Nanobody replacements against a Paracoccus general stress protein

The surface this nanobody covers on the Paracoccus general stress protein is made of strands, short stretches of helix and the loops beside them. All of the binding outcomes below, and the structures behind them, come from computation rather than measurement.

The target sequence, possibly a single domain of the protein: MAEKRDNEDRQELPPAEQRAQFWKRLEGINAGMLGATSDLKLVPMSHTADPDQHALWFITAAGTHLVEQTEGGAQDALYVVAEGSGKLYARIEGKLERSGDQAKLDEIWNTVAASWFEDGKQDPDVRLLKLAISRAEVWTTTGGLGFLYELAKNKLTGAEPDMGEHFFVE

The starting nanobody: QVQLVESGGGLVQPRGSLRLSCAASGFVDDIMGMSWYRQAPGKEREMVSTIYIARGRTNYSDSVKGRFTISRDNAKNTVYLHMNSLKPEDTAVYYCNAKLNALNPWGQGTQVTVSS

Computed backbone of the complex, before any changes:
């Protein structure tokens, strides 16, 4: 029996379930590292996930580096998530640009961003960035009791541990 | 990485004044605001004042309104807390905190003691 035949018996999630898993885990994560690919100055940023638009949103402030970069137009960008407690590692690529979408700002404002702007979303220094995702490379992991179960099964049976999945979302 | 260094603490008499400084260094381009917090022995750390970098807006806790003033140096990356009309209840370690989009780094603190 060929090695690849054994791996085919292990079922990968269908693409729709992979996308759903990606978005669900990403929604449970507070932040990642965002930067333009031109300089790779990745900085901590808190995202709001938008599966319907295949995008991430970032509320930030005038005068910050990414805001100044995007004033010249859309930027090729990278957003990296490496969060063990959220069981997600992802490299997310796309176009980053400043958005004037007030309806979206109103929609996502009642998250954590209010702690940064005491005058609220009417503060003239509020800025909204949109990352339109072109591709994400995703690793999901088994954590907690699932990890311990897989190690115990490996010790008892010799079966390979099932430690998570690796897939792309486009 | 943002590094925050507080200074200016010390011993002061009641009704006296003191100025604390917080110097930020490192990757400071992403700071949205800077705050002072304080922690007295046996108490939880509490917010004292915040200044937002864009436009210089300020906020104060009720316990210090009218007595403390937060400001920043136009030169760069230094925020001050000018404390007037000090009371023994103001005795605490004062911490500087930076508001970043995903991180809130802290300084190591500076002791303020208002003698009775």
């Amino acid at each position: 029996m060929a090695e690849k035949r054994d791996n085919e018996d292990r079922q990968e999630l269908p693409p729709a379930e992979q996308r759903a898993q990606f978005w669900k885990r990403l929604e449970g994560i507070n932040a990642g590292m965002l930067g333009a690919t031109s300089d790779l100055k990745l900085v901590p940023m808190s995202h709001t996930a938008d599966p319907d638009q295949h995008a991430l949103w970032f509320i930030t402030a005038a005068g910050t580096h990414l805001v100044e970069q995007t004033e010249g137009g859309a930027q090729d960008a990278l957003y990296v998530v490496a969060e063990g407690s959220g069981k997600l590692y992802a490299r997310i690529e796309g176009k980053l640009e400043r958005s004037g979408d007030q309806a979206k700002l109103d929609e996502i404002w009642n998250t954590v961003a209010a702690s940064w702007f005491e005058d609220g979303k009417q503060d003239p220094d509020v800025r909204l960035l949109k990352l339109a995702i072109s591709r994400a490379e995703v690793w999901t992991t088994t954590g907690g009791l699932g990890f311990l179960y897989e190690l115990a099964k490996n010790k008892l049976t010799g079966a390979e541990p099932d430690m998570g999945e690796h897939f792309f979302v486009e | 990485q943002v590094q925050l260094v507080e200074s200016g603490g010390g011993l002061v008499q009641p009704r006296g004044s003191l100025r604390l400084s917080c110097a930020a260094s490192g990757f400071v381009d992403d700071i949205m605001g800077m705050s002072w917090y304080r922690q007295a022995p046996g108490k939880e750390r509490e917010m004292v004042s915040t200044i937002y970098i864009a436009r210089g807006r300020t906020n104060y806790s009720d316990s210090v309104k009218g007595r403390f003033t937060i400001s920043r140096d136009n030169a760069k990356n230094t925020v001050y807390l000018h404390m007037n009309s000090l009371k023994p209840e103001d005795t605490a370690v004062y911490y500087c905190n930076a508001k970043l989009n995903a991180l809130n780094p802290w300084g190591q603190g500076t002791q303020v003691t208002v003698s009775s």

Residues are numbered sequentially along each chain, not by an antibody scheme. Every replacement is in the nanobody, and each mutant is built on and compared with the running best.

1. F27M changes a CDR1 phenylalanine that has no lasting contact with the target. Predicted affinity is essentially unchanged, and the running best stays. The methionine cannot be placed with confidence, so there is no structural explanation to offer.

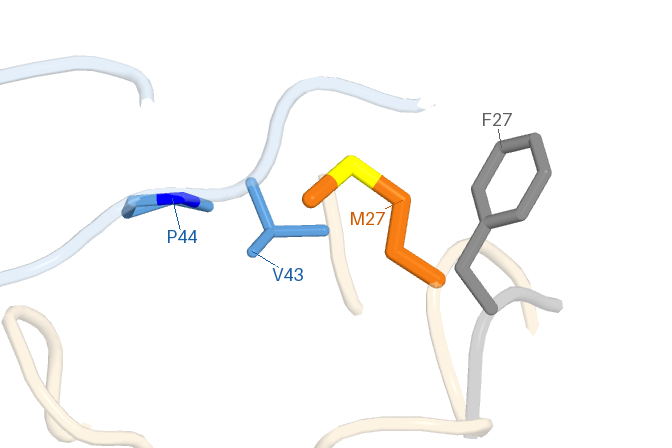
F27M near target V43 and P44, with the old side chain in gray, the new one in orange and the target's residues in blue. Dashes in these pictures mark polar contacts in a single prediction; the text follows the consensus of the predictions, so the two can differ.

2. M32F replaces a CDR1 methionine that lies against target A61 and W116. This is predicted to strengthen binding, and the mutant becomes the running best. The phenylalanine keeps those partners and also reaches target T64 and F117, while binder D30 shifts from target V43 to T64. A broad, rigid ring probably fills this partly aromatic patch better than a thin, flexible chain.

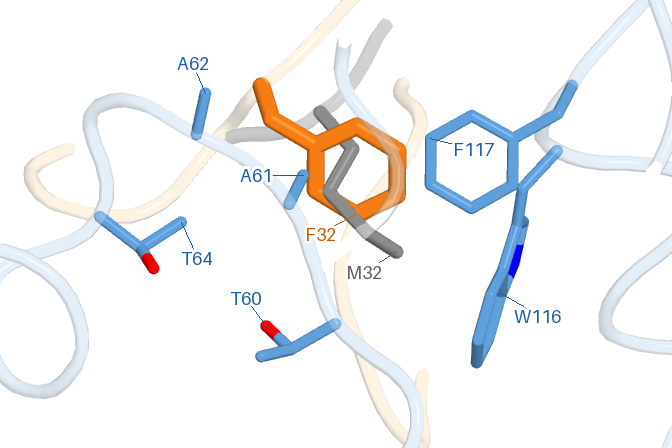
M32F with target T60, A61, A62, T64, W116 and F117.

3. R57H and N101Q come together. In CDR2, R57 forms salt bridges with target D119, D123 and D125 and touches P124. In CDR3, N101 rests on target M45, T60 and W116, hydrogen bonding to T60 and the I59 backbone. The mutant scores about level and is not kept. Q101 reproduces the asparagine's contacts, H57 hydrogen bonds to D123 and touches D125, and binder N59 gains a bond to D119. These may make up for the lost salt bridges.

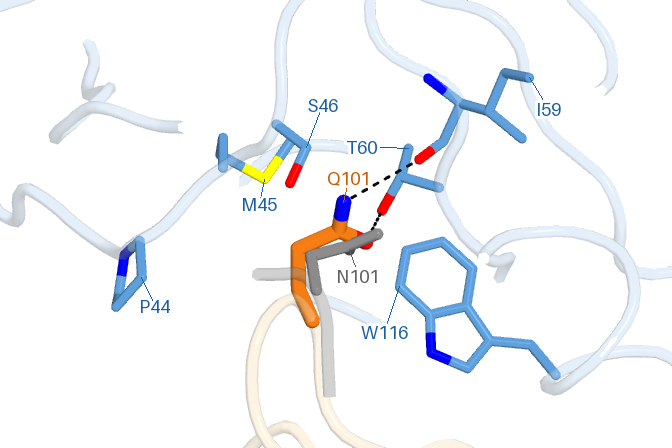
N101Q with target P44, M45, S46, I59, T60 and W116.

4. D30N removes the charge from a CDR1 aspartate that touches target T64 and hydrogen bonds to the backbone of H65. The replacement is expected to hurt and is dropped. The asparagine loses both partners and lies against target V43 instead. Since the side chains are nearly the same size, the likely cause is that a neutral amide accepts a backbone hydrogen bond less well than a carboxylate does.

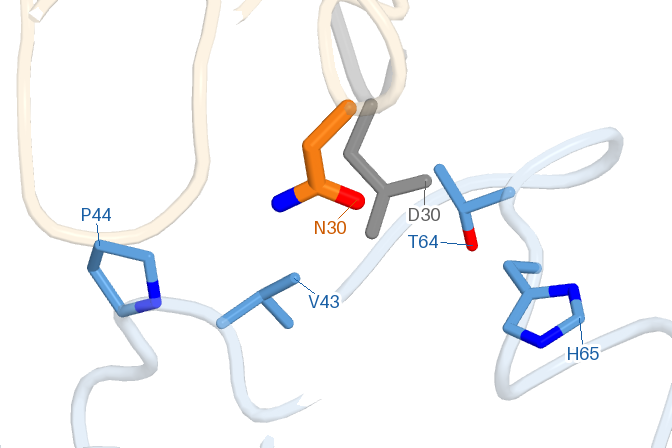
D30N with target V43, P44, T64 and H65.

5. Y52F is paired with K99R. Y52, in CDR2, hydrogen bonds to the backbone of target W116 and E118 and leans on F117. K99, in CDR3, bonds to the backbone of target S115 and lies along W116. Predicted binding hardly moves, so neither is adopted. F52 gives up the hydrogen bonds but keeps F117 and adds D125. R99 stays on W116, bonds to its backbone and forms a salt bridge with E118. Both may be tolerated, or a gain may be masking a loss.

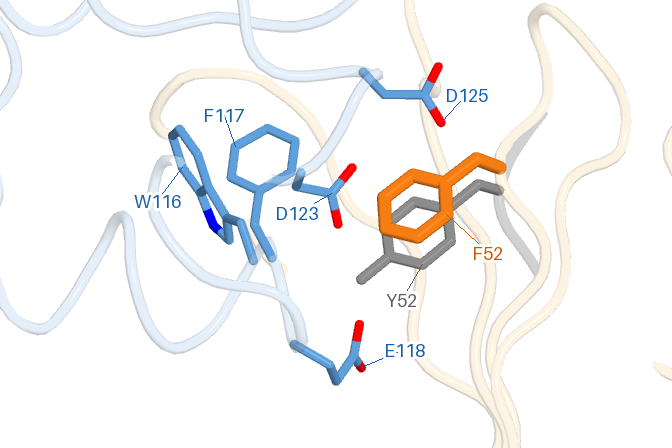
Y52F with target W116, F117, E118, D123 and D125.

6. R55Q alters a CDR2 arginine that only grazes target D125. It is expected neither to help nor to hurt, and R55 stays. The glutamine finds no consistent partner. The arginine apparently contributes little here, even with acidic target residues nearby.

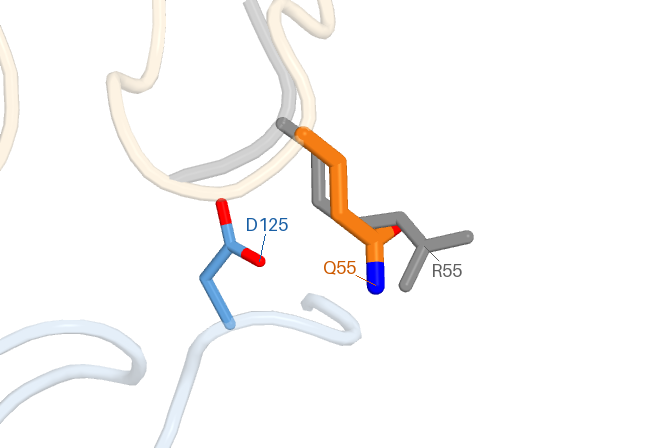
R55Q with target D125.

7. Y52V and R57L put aliphatic side chains at two CDR2 positions. Y52 holds the target backbone at W116 and E118 and touches F117, while R57 pairs with target D119, D123 and D125 and meets P124. Predicted affinity decreases sharply, and the mutant is discarded. The model gives no reliable placement for either new residue. Losing an aromatic ring and the polar groups facing an acidic loop is a plausible cause, but the blame cannot be divided.

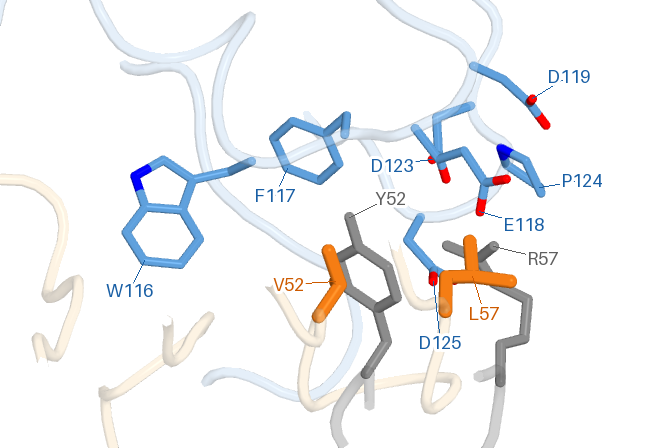
Y52V and R57L with target W116, F117, E118, D119, D123, P124 and D125.

8. D30E is combined with R57H. D30 contacts target T64 and the H65 backbone, and R57 has its salt bridges to the target's aspartates and its contact with P124. The pair is superior by the score and becomes the running best. E30 keeps the aspartate's contacts and extends to target V43. H57 hydrogen bonds to D123 and lies against P124 and D125, and binder N59 bonds to D119. Extra reach at 30 and a compact polar ring at 57 could both help, and neither is tested alone.

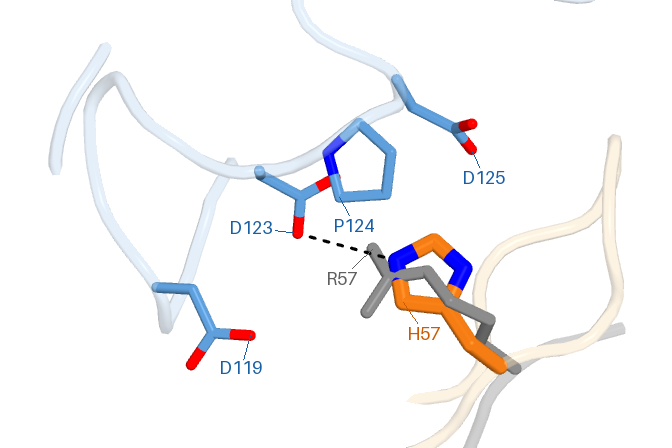
R57H with target D119, D123, P124 and D125.

9. N101Q now appears by itself, lengthening an asparagine that touches target M45 and hydrogen bonds to T60. The prediction shows no real change, and N101 is retained. The glutamine keeps M45, adds W116 and bonds to the backbone of target I59 instead of to T60. This looks like an even trade, with room for either amide.

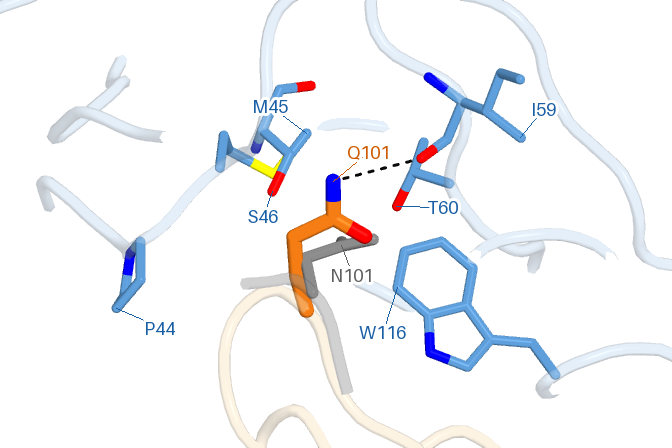
N101Q with target P44, M45, S46, I59, T60 and W116.

10. E30Q neutralizes the glutamate that touches target V43 and T64 and bonds to the H65 backbone. It is predicted to weaken binding, so E30 stays. The glutamine holds on to V43 only, and a new salt bridge between binder D29 and target K41 does not make up the difference. As with D30N, the amide loses T64 and H65, which suggests that this spot prefers a carboxylate of either length.

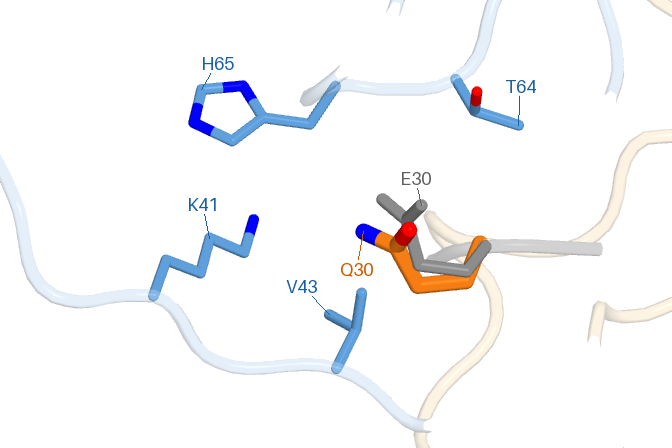
E30Q with target K41, V43, T64 and H65.

11. H57V replaces the histidine that hydrogen bonds to target D123 and lies against P124 and D125. The mutant is far inferior by the score and is set aside. Valine makes no persistent contact, and binder N59 loses its bond to target D119. The side chain is probably too short to reach the loop, and it has no donor to offer an aspartate.

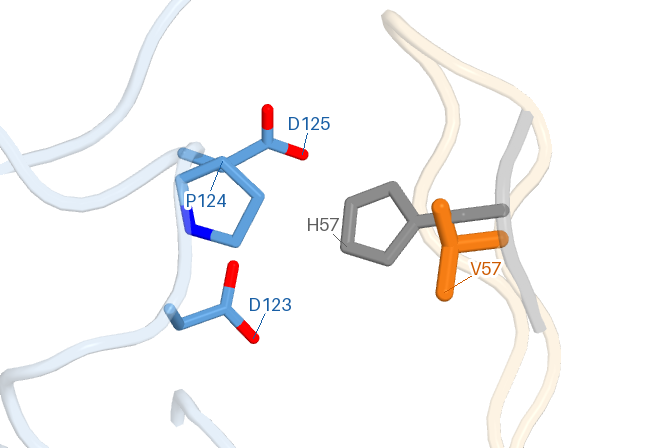
H57V with target D123, P124 and D125.

12. T50R changes a small CDR2 residue that hydrogen bonds to target E118. Predicted affinity decreases steeply, and T50 is kept. The arginine does form a salt bridge with E118, but binder H57, N59 and K99 lose contacts with target D125, D119 and the S115 backbone, respectively. Its bulk likely disturbs the neighbors, at a cost the charge pair cannot repay.

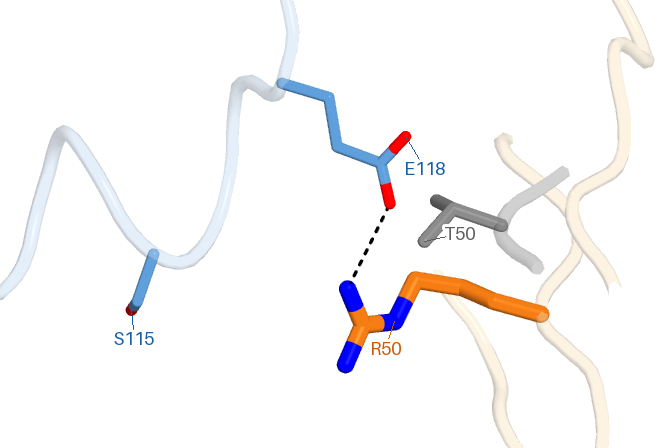
T50R with target S115 and E118.

13. H57Y puts a larger ring in place of the histidine that contacts target D123, P124 and D125. This is expected to hurt, and the running best is unchanged. The tyrosine leaves those residues to lie against target D119 and hydrogen bond with it. Arginine and histidine both engage D123, whereas valine and tyrosine do not, so the position seems to need a donor that can meet that aspartate.

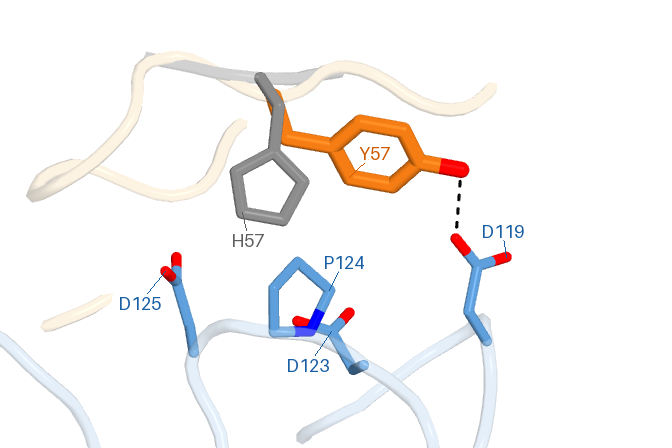
H57Y with target D119, D123, P124 and D125.

14. K99I replaces the lysine that bonds to the target S115 backbone and runs along W116. The change is predicted to weaken binding greatly and is not carried forward. Isoleucine still touches W116, but the backbone bond goes, as does the bond from binder T50 to target E118. Given that arginine is tolerated in mutant 5, the site probably needs a long chain with a positive, hydrogen-donating tip.

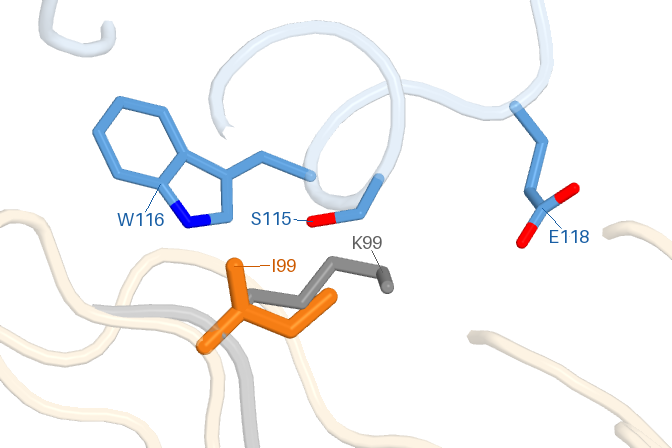
K99I with target S115, W116 and E118.

15. N59I changes a CDR2 asparagine that touches target E118 and hydrogen bonds to D119. Predicted affinity increases, making this the running best. The isoleucine lies against both residues, and binder T50 fits more closely against E118. Acidic side chains have nonpolar stems, and covering them may be worth more than a hydrogen bond that competes with water.

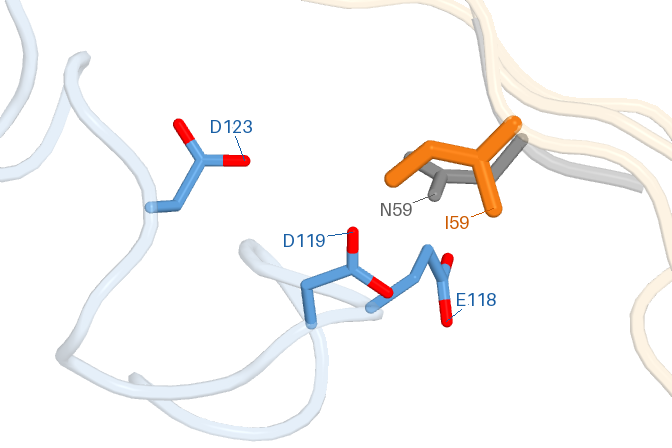
N59I with target E118, D119 and D123.

16. A102P replaces a CDR3 alanine that sits against target P44 and M45. It is expected to help and joins the running best. The proline keeps P44 and exchanges M45 for target A31 and S46. Binder F27 now reaches P44, and binder N101 trades its bond to T60 for bonds to the backbone of target S46 and I59. Proline likely adds nonpolar contact while steadying the loop in a shape that suits these strands.

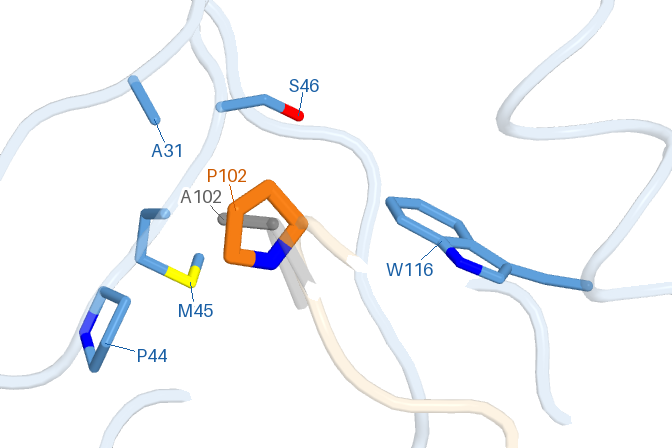
A102P with target A31, P44, M45, S46 and W116.

The best design overall carries D30E, M32F, R57H, N59I and A102P. It is far superior to the start by the score, and its interface is modelled with confidence.

Its sequence: QVQLVESGGGLVQPRGSLRLSCAASGFVDEIFGMSWYRQAPGKEREMVSTIYIARGHTIYSDSVKGRFTISRDNAKNTVYLHMNSLKPEDTAVYYCNAKLNPLNPWGQGTQVTVSS

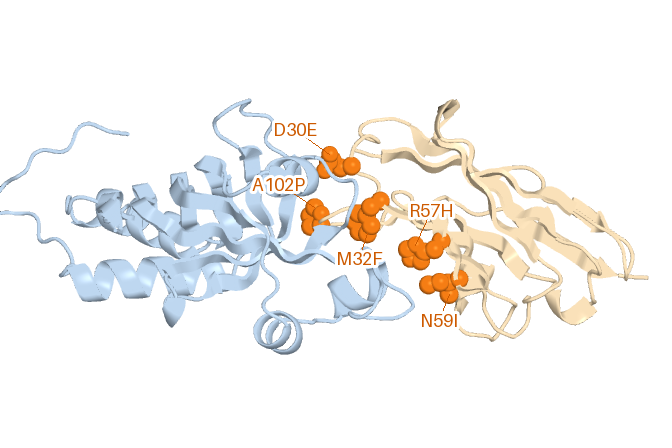
The whole final complex, with the target in pale blue, the binder in pale orange and the side chains that differ from the start as orange spheres.

Around target W116 and F117, the predictions favor aromatic side chains from the binder: phenylalanine at 32 and a ring at 52, where tyrosine also bonds to the target backbone. Alongside them, they favor a long basic residue at 99, which in the final model reaches target S115 and E118. Toward target H65 they prefer an acid at binder position 30. On the strands around target P44 to S46, they favor proline at 102 and accept either amide at 101.

For the target's acidic loop from E118 to D125, the predictions favor fit over added positive charge: the small threonine at binder position 50, histidine at 57 to meet D123, and isoleucine at 59 to cover E118 and D119. Positions 27 and 55 appear indifferent to the replacements tried. The choices to avoid, by these predictions, are a neutral amide at 30, a bulky arginine at 50, valine or tyrosine at 57, isoleucine at 99, and aliphatic residues at 52 and 57 together.